Target, a CheW domain protein from Eubacteriales: MSTNQVIVFELGDIRYCVDILKTQEIMRMVEVTPVNEENDKAKGIINLRNELIPIINTAHLLRLSEQAESNETRIIVVESNKKKVGLIVDRVLEVGTYTLEEMEEMKAVASADTSFIRGIIKKKEHLWLMLNLDQIA

Starting design, an 87-residue minibinder: MKLSKSTKLSPDIRVLILDYFIRQAQKLMKKERSKEVEKELKEYATEAYEMGDVSKEILKKNPKDAKHLAIVKKMVKEFDKEYKKYQ

The two are predicted to dock like this:
Amino acid sequence: MSTNQVIVFELGDIRYCVDILKTQEIMRMVEVTPVNEENDKAKGIINLRNELIPIINTAHLLRLSEQAESNETRIIVVESNKKKVGLIVDRVLEVGTYTLEEMEEMKAVASADTSFIRGIIKKKEHLWLMLNLDQIA
Amino acid sequence: MKLSKSTKLSPDIRVLILDYFIRQAQKLMKKERSKEVEKELKEYATEAYEMGDVSKEILKKNPKDAKHLAIVKKMVKEFDKEYKKYQ
């Protein structure tokens, strides 16, 4: 039996996840140095241990309504293809596991832009929408 | 609280989730019939119809979502034809 691990988090009332093996750390919100980029999904940059890391407004990237920042807001620092980014999320719920049987990889769906979602994990009471980190970083 | 009724789903994610429910139902329609298969199939079909119906109501409120509305209508119509034929 193959078991995979993810960080499960929320944007609004919907559950998403990212591969734990690509997760560097989870941190509280910090002041983000703004960038004035038109092509960017980045809110700005932070300096984390002498490394400049772009901080992504994840809800904005997925074209969702944003929630106000709260004491539950977190930054998930992930790495894909040797690029680090911080994902702003509304709260982190758990380290979850899934089996390959629970996972459905997503293909392009008509004209919908689903490039940021790698697939859906079906748990008993919930769906977890797995982010495609290669498309985000 | 139903996933379909969330105000936090984008039009693209609505299409993705609807597609997921339909594909799970389609896989079950290909299996040998049994009480267990038909129960699970009905559950996914119910989710597909619910997601489809609620998504149509939400998407029609914004002219910018007309493309997604058309996609959802087509997906539900084609699934409905397929599922009724199976039944």

The site spanned target strands bearing Ile14, Tyr16, Glu104, Ile120 and Leu127, and loops including Met106 through Ile117. The binder met it mainly with its N-terminal loop and first helix. All structures and binding outcomes here were computed, not measured.

The first mutant was K64A, at a binder loop lysine with no lasting hold on the target. It was predicted to engage the target about as strongly as the starting design, which remained the working design. Alanine made no contact either.

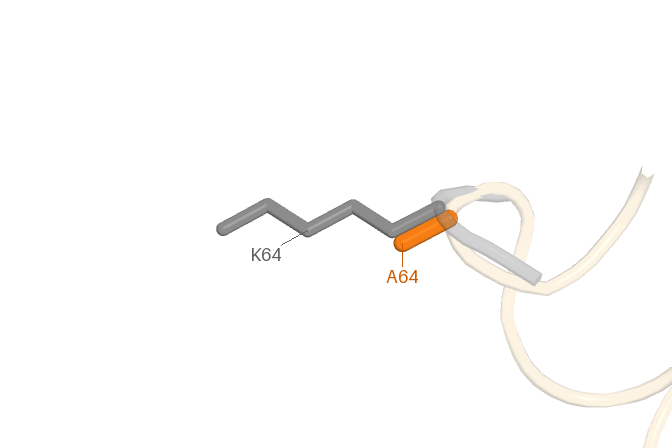
K64A, with the old side chain gray and the new orange; target residues, blue in close-ups, are too distant to appear. Each close-up shows one of several predicted models, with close polar atoms joined by dashes; the text goes by what most predictions agree on, which may be fewer bonds.

D19Y and M51F came together. Asp19, in helix 1, lay against target Val109, while Met51, in helix 2, was off the interface. The mutant was predicted to bind worse. Tyr19 added target Met106, but binder Asp12 and Val15 lost contacts with target Ala112 and Val109, so the ring may have displaced that loop.

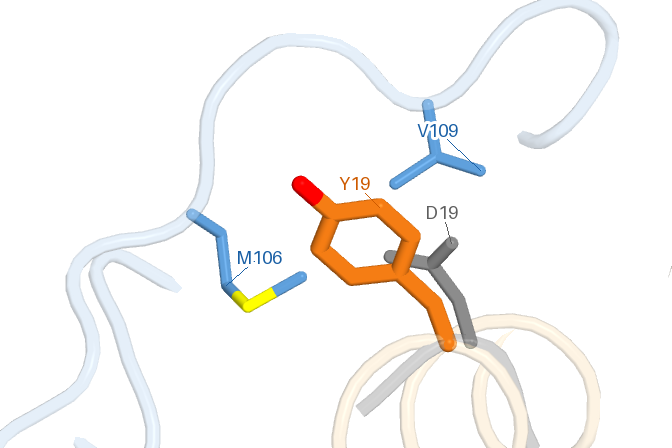
D19Y with target Met106 and Val109.

Next were L3I, at a loop leucine touching target Leu127, and Q24M, at a helix 1 glutamine grazing target Glu104. With both introduced, the prediction was improvement, and this became the working design. Ile3 reached target Ile14 as well as Leu127, and Met24 settled against Glu104. Either could have helped by burying more nonpolar surface.

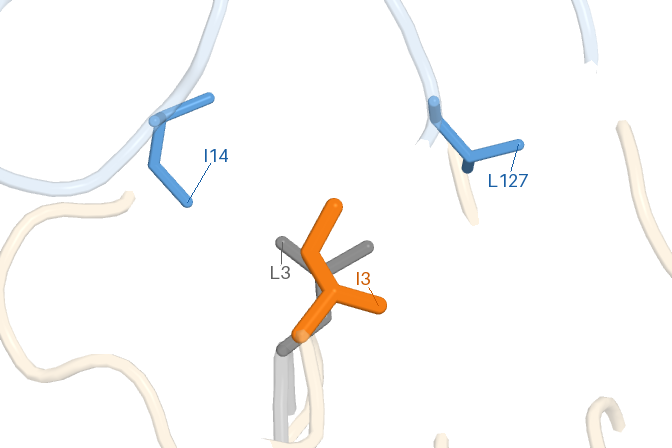
L3I with target Ile14 and Leu127.

F21Y changed a helix 1 ring resting on target Leu127, and I71A shortened a helix 3 side chain against target Ser111. The model favored tighter binding, and both were carried forward. Tyr21 kept Leu127, while Ala71 only brushed target Ala110 and Ser111. The contacts did not explain the gain.

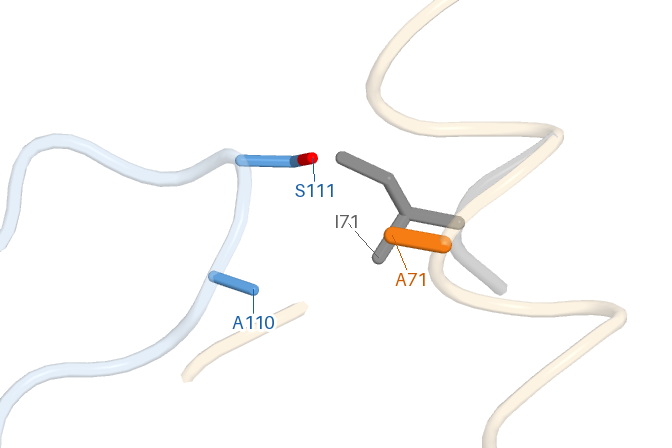
I71A with target Ala110 and Ser111.

D12Q was paired with D19F. Asp12, in helix 1, touched target Ala112 and Asp113 and hydrogen-bonded to the latter's backbone; Asp19 touched target Val109. This mutant was predicted to engage less strongly than the working design. Gln12 kept only Ala112, and Phe19 added target Met106. The missing hydrogen bond was a plausible cause, though a ring at 19 had now accompanied a setback twice.

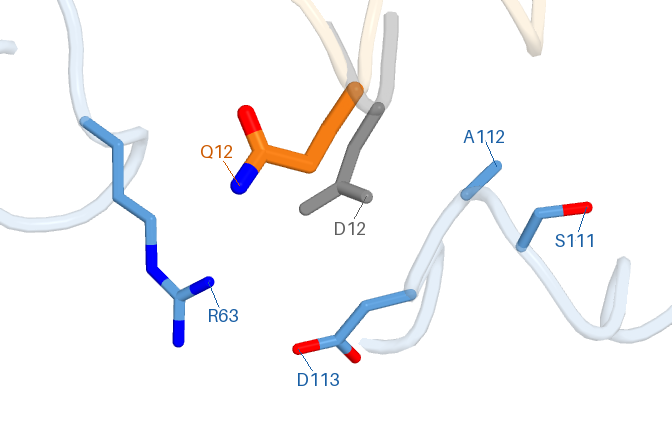
D12Q with target Arg63, Ser111, Ala112 and Asp113.

M24I and K27E altered two helix 1 residues facing target Glu104, the methionine through packing and the lysine through a salt bridge. The mutant was expected to bind worse. Ile24 maintained contact, but Glu27 placed one carboxylate near another, probably turning attraction into repulsion.

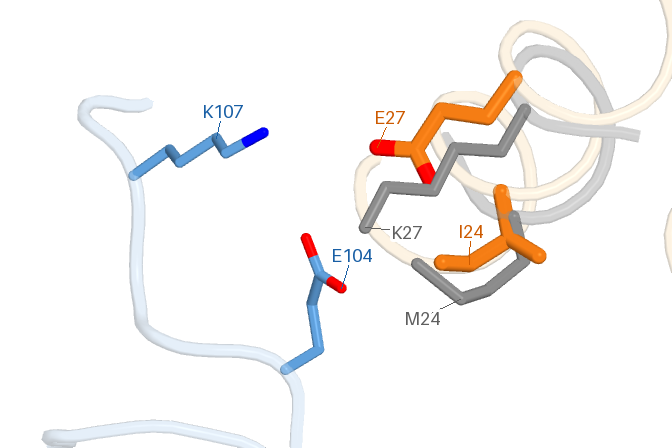
K27E and M24I with target Glu104 and Lys107.

V15R replaced a helix 1 valine against target Ala112, and H68M a helix 3 histidine skimming target Ser111. The computed verdict was essentially no change, and the working design stood. Neither new side chain held the target, although binder Tyr20 and Arg23 gained contacts with target Met106 that may have compensated.

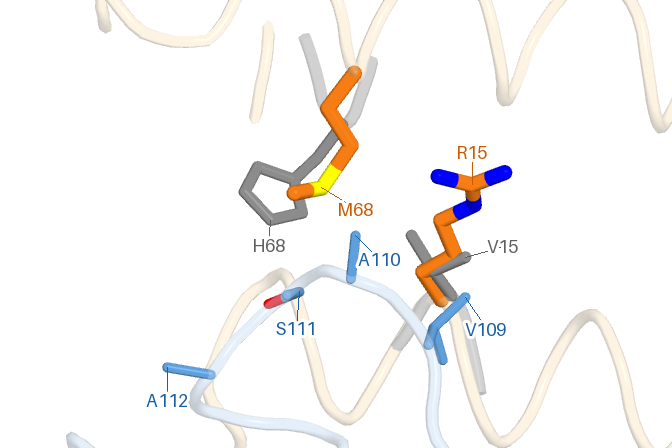
V15R and H68M with target Val109, Ala110, Ser111 and Ala112.

S10A changed a loop serine lightly touching target Leu62, Arg63 and Leu64, while D12N neutralized the aspartate beside target Ala112 and Asp113. Here, modelled binding was far looser. Ala10 met Arg63, and Asn12 kept the backbone hydrogen bond but lost Ala112; binder Ile13 also left target Tyr16 and Leu129. That bond alone was evidently insufficient. The carboxylate, or a serine capping the start of the helix, may have mattered.

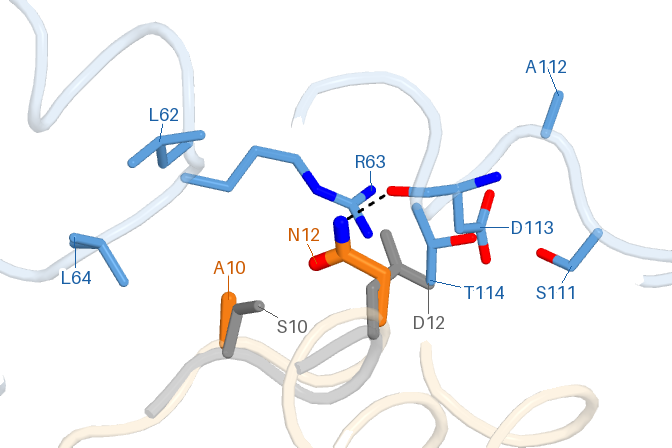
D12N and S10A with target Leu62, Arg63, Leu64, Ala112 and Asp113.

M24E, alone, replaced the methionine lying against target Glu104. The mutant was predicted to engage less strongly. Glu24 brought a like charge to Glu104, and binder Ile13 lost target Tyr16. As at position 27, repulsion was the likely reason.

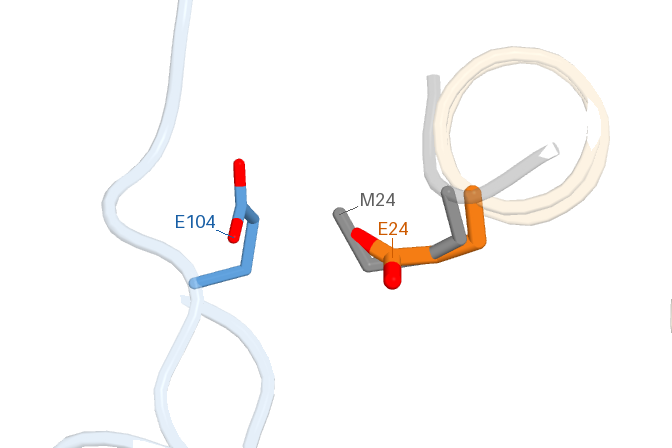
M24E with target Glu104.

L16H and I17L came next, both in helix 1. Leu16 nestled among target Met106, Thr114, Ile117 and Ile120, while Ile17 barely reached target Ile120 and Leu127. The mutant was predicted to bind far worse. Leu17 leaned on Ile120, but His16 touched only target Met106 and Val109. A polar ring probably suited this largely hydrophobic pocket poorly.

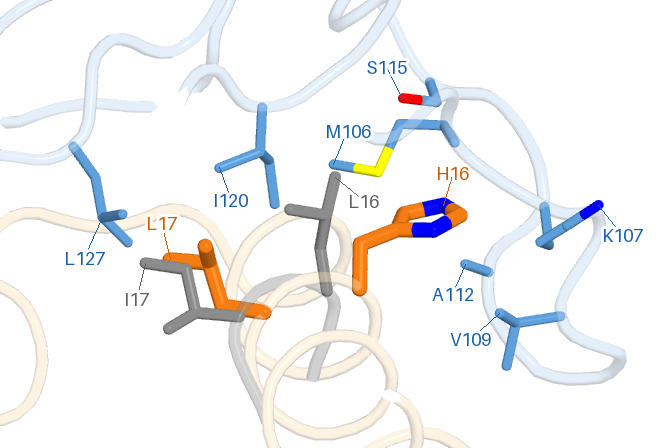
L16H and I17L with target Met106, Val109, Ile120 and Leu127.

K8Y replaced a loop lysine beside target Gly12 and Asp13. On introducing it, the prediction was improvement, and the mutant became the working design. Tyr8 lay against target Gly12 and Ser65, the backbone of binder Thr7 hydrogen-bonded to Ser65, and binder Ser6 regained target Ile14. The flat ring likely seated the loop better by bridging two stretches of target.

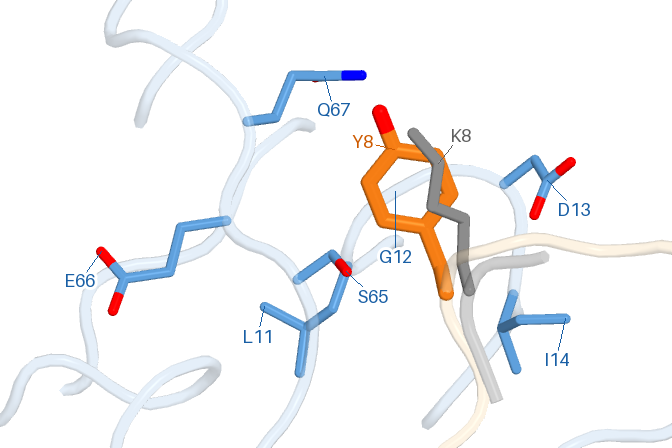
K8Y with target Gly12, Asp13, Ile14 and Ser65.

L9N changed the neighboring leucine, which rested on target Ile14. Binding was modelled as looser. Asn9 still touched Ile14, but the Thr7 hydrogen bond disappeared, as did the salt bridge from binder Arg23 to target Glu104. An amide was presumably a poor partner for isoleucine.

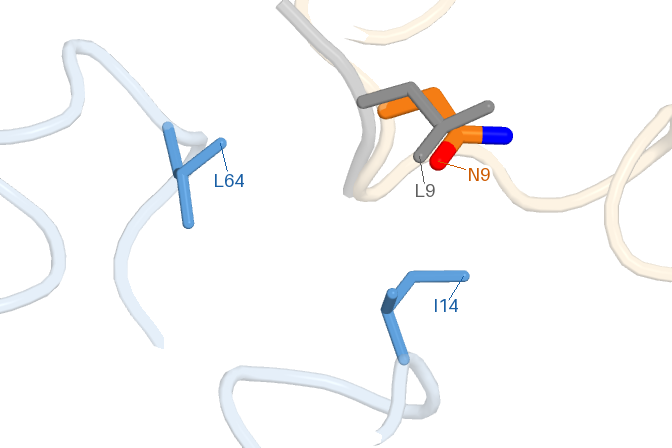
L9N with target Ile14 and Leu64.

K27Y exchanged the lysine salt-bridged to target Glu104 for an uncharged ring. The mutant was predicted to engage far less strongly than the working design. Tyr27 found no stable partner. Together with the K27E pair, this suggested that positive charge mattered here, even with binder Arg23 nearby.

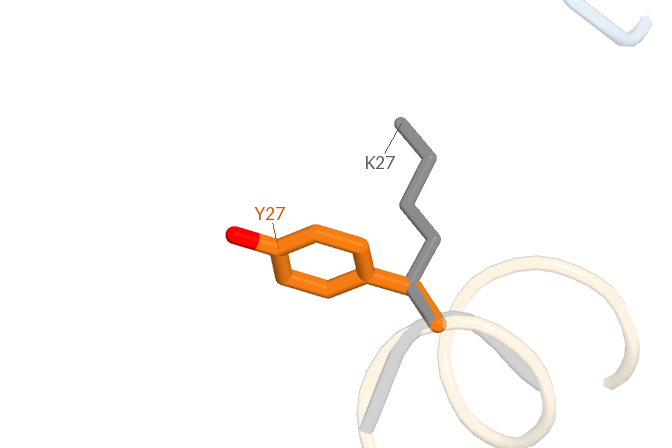
K27Y, with the old binder laid onto the new pose and no target residue close enough to draw.

S6P replaced a loop serine that hydrogen-bonded to target Asp13 and touched target Ile14. The mutant was expected to bind far worse. Pro6 kept neither contact. Proline has no hydroxyl or backbone NH to donate and restricts the chain, so it probably both removed an anchor and bent the loop.

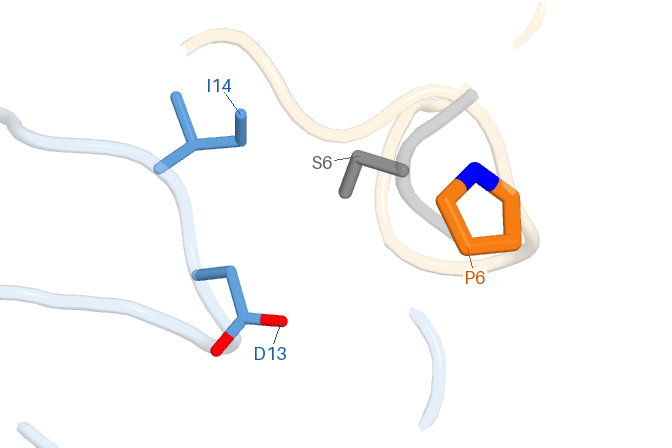
S6P with target Asp13 and Ile14.

L16F enlarged the leucine in the target's Met106, Thr114, Ile117 and Ile120 pocket, and Y44W enlarged a helix 2 tyrosine grazing target Lys122. The computed verdict was impairment. Phe16 kept its neighbors and added target Gly119, and Trp44 leaned on Lys122, but the Thr7 hydrogen bond was lost. Either larger ring may have nudged the binder out of position.

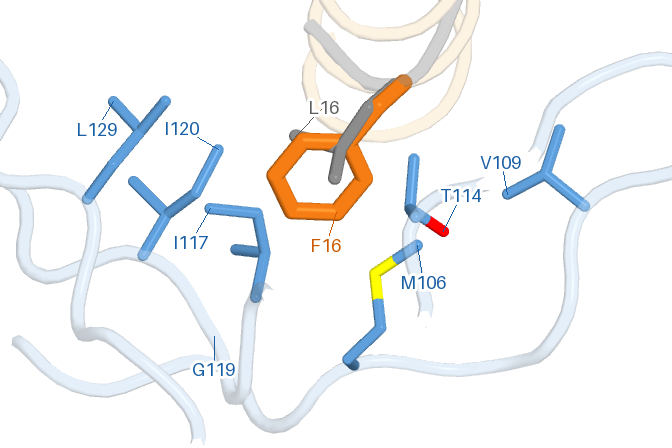
L16F with target Met106, Thr114, Ile117, Gly119 and Ile120.

Y8F removed the hydroxyl from the ring against target Gly12 and Ser65. Predicted binding was about the same, and tyrosine stayed. Phe8 kept both contacts, suggesting that the ring supplied the benefit.

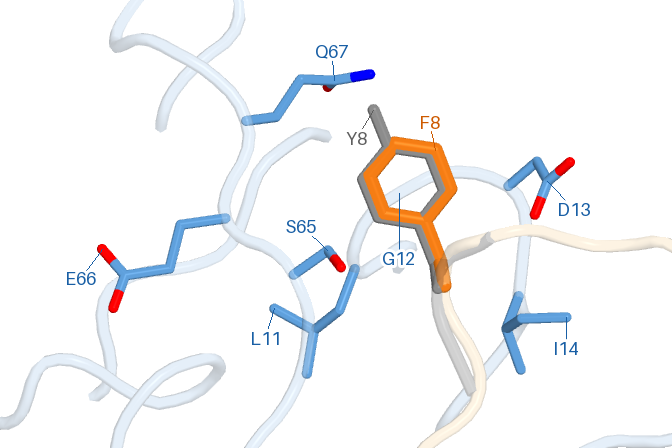
Y8F with target Gly12, Asp13, Ile14 and Ser65.

The best design carried L3I, K8Y, F21Y, Q24M and I71A. It was predicted to bind far better than the start, with a confidently modelled interface.

Final design: MKISKSTYLSPDIRVLILDYYIRMAQKLMKKERSKEVEKELKEYATEAYEMGDVSKEILKKNPKDAKHLAAVKKMVKEFDKEYKKYQ

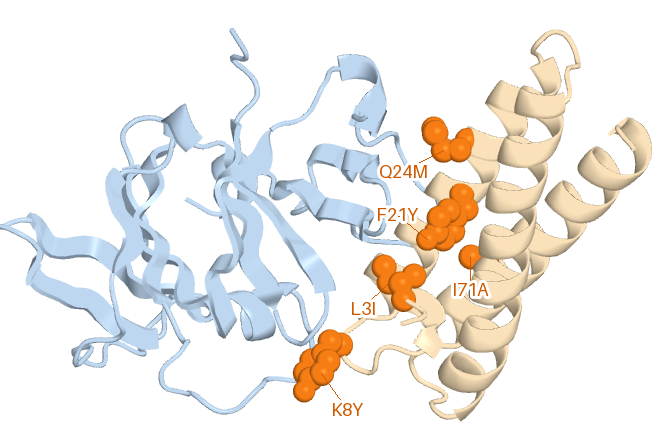
The final complex, with the target pale blue, the binder pale orange and side chains differing from the start as orange spheres.

In the binder's N-terminal loop, the predictions favored serine at 6 for target Asp13, an aromatic ring at 8 against target Gly12 and Ser65, and leucine at 9 on target Ile14. Along helix 1, they favored positive charge at 27 and an uncharged residue such as methionine at 24, both facing target Glu104. Evidence from paired substitutions also supported aspartate at 12 and leucine in the hydrophobic pocket at 16. Binder Ile13, Tyr20 and Arg23 contributed contacts but were never varied.

The predictions argued against acids near target Glu104, proline at 6 and a polar amide at 9, and, less certainly, against rings at 16 or 19. Added contacts alone did not ensure better predicted binding.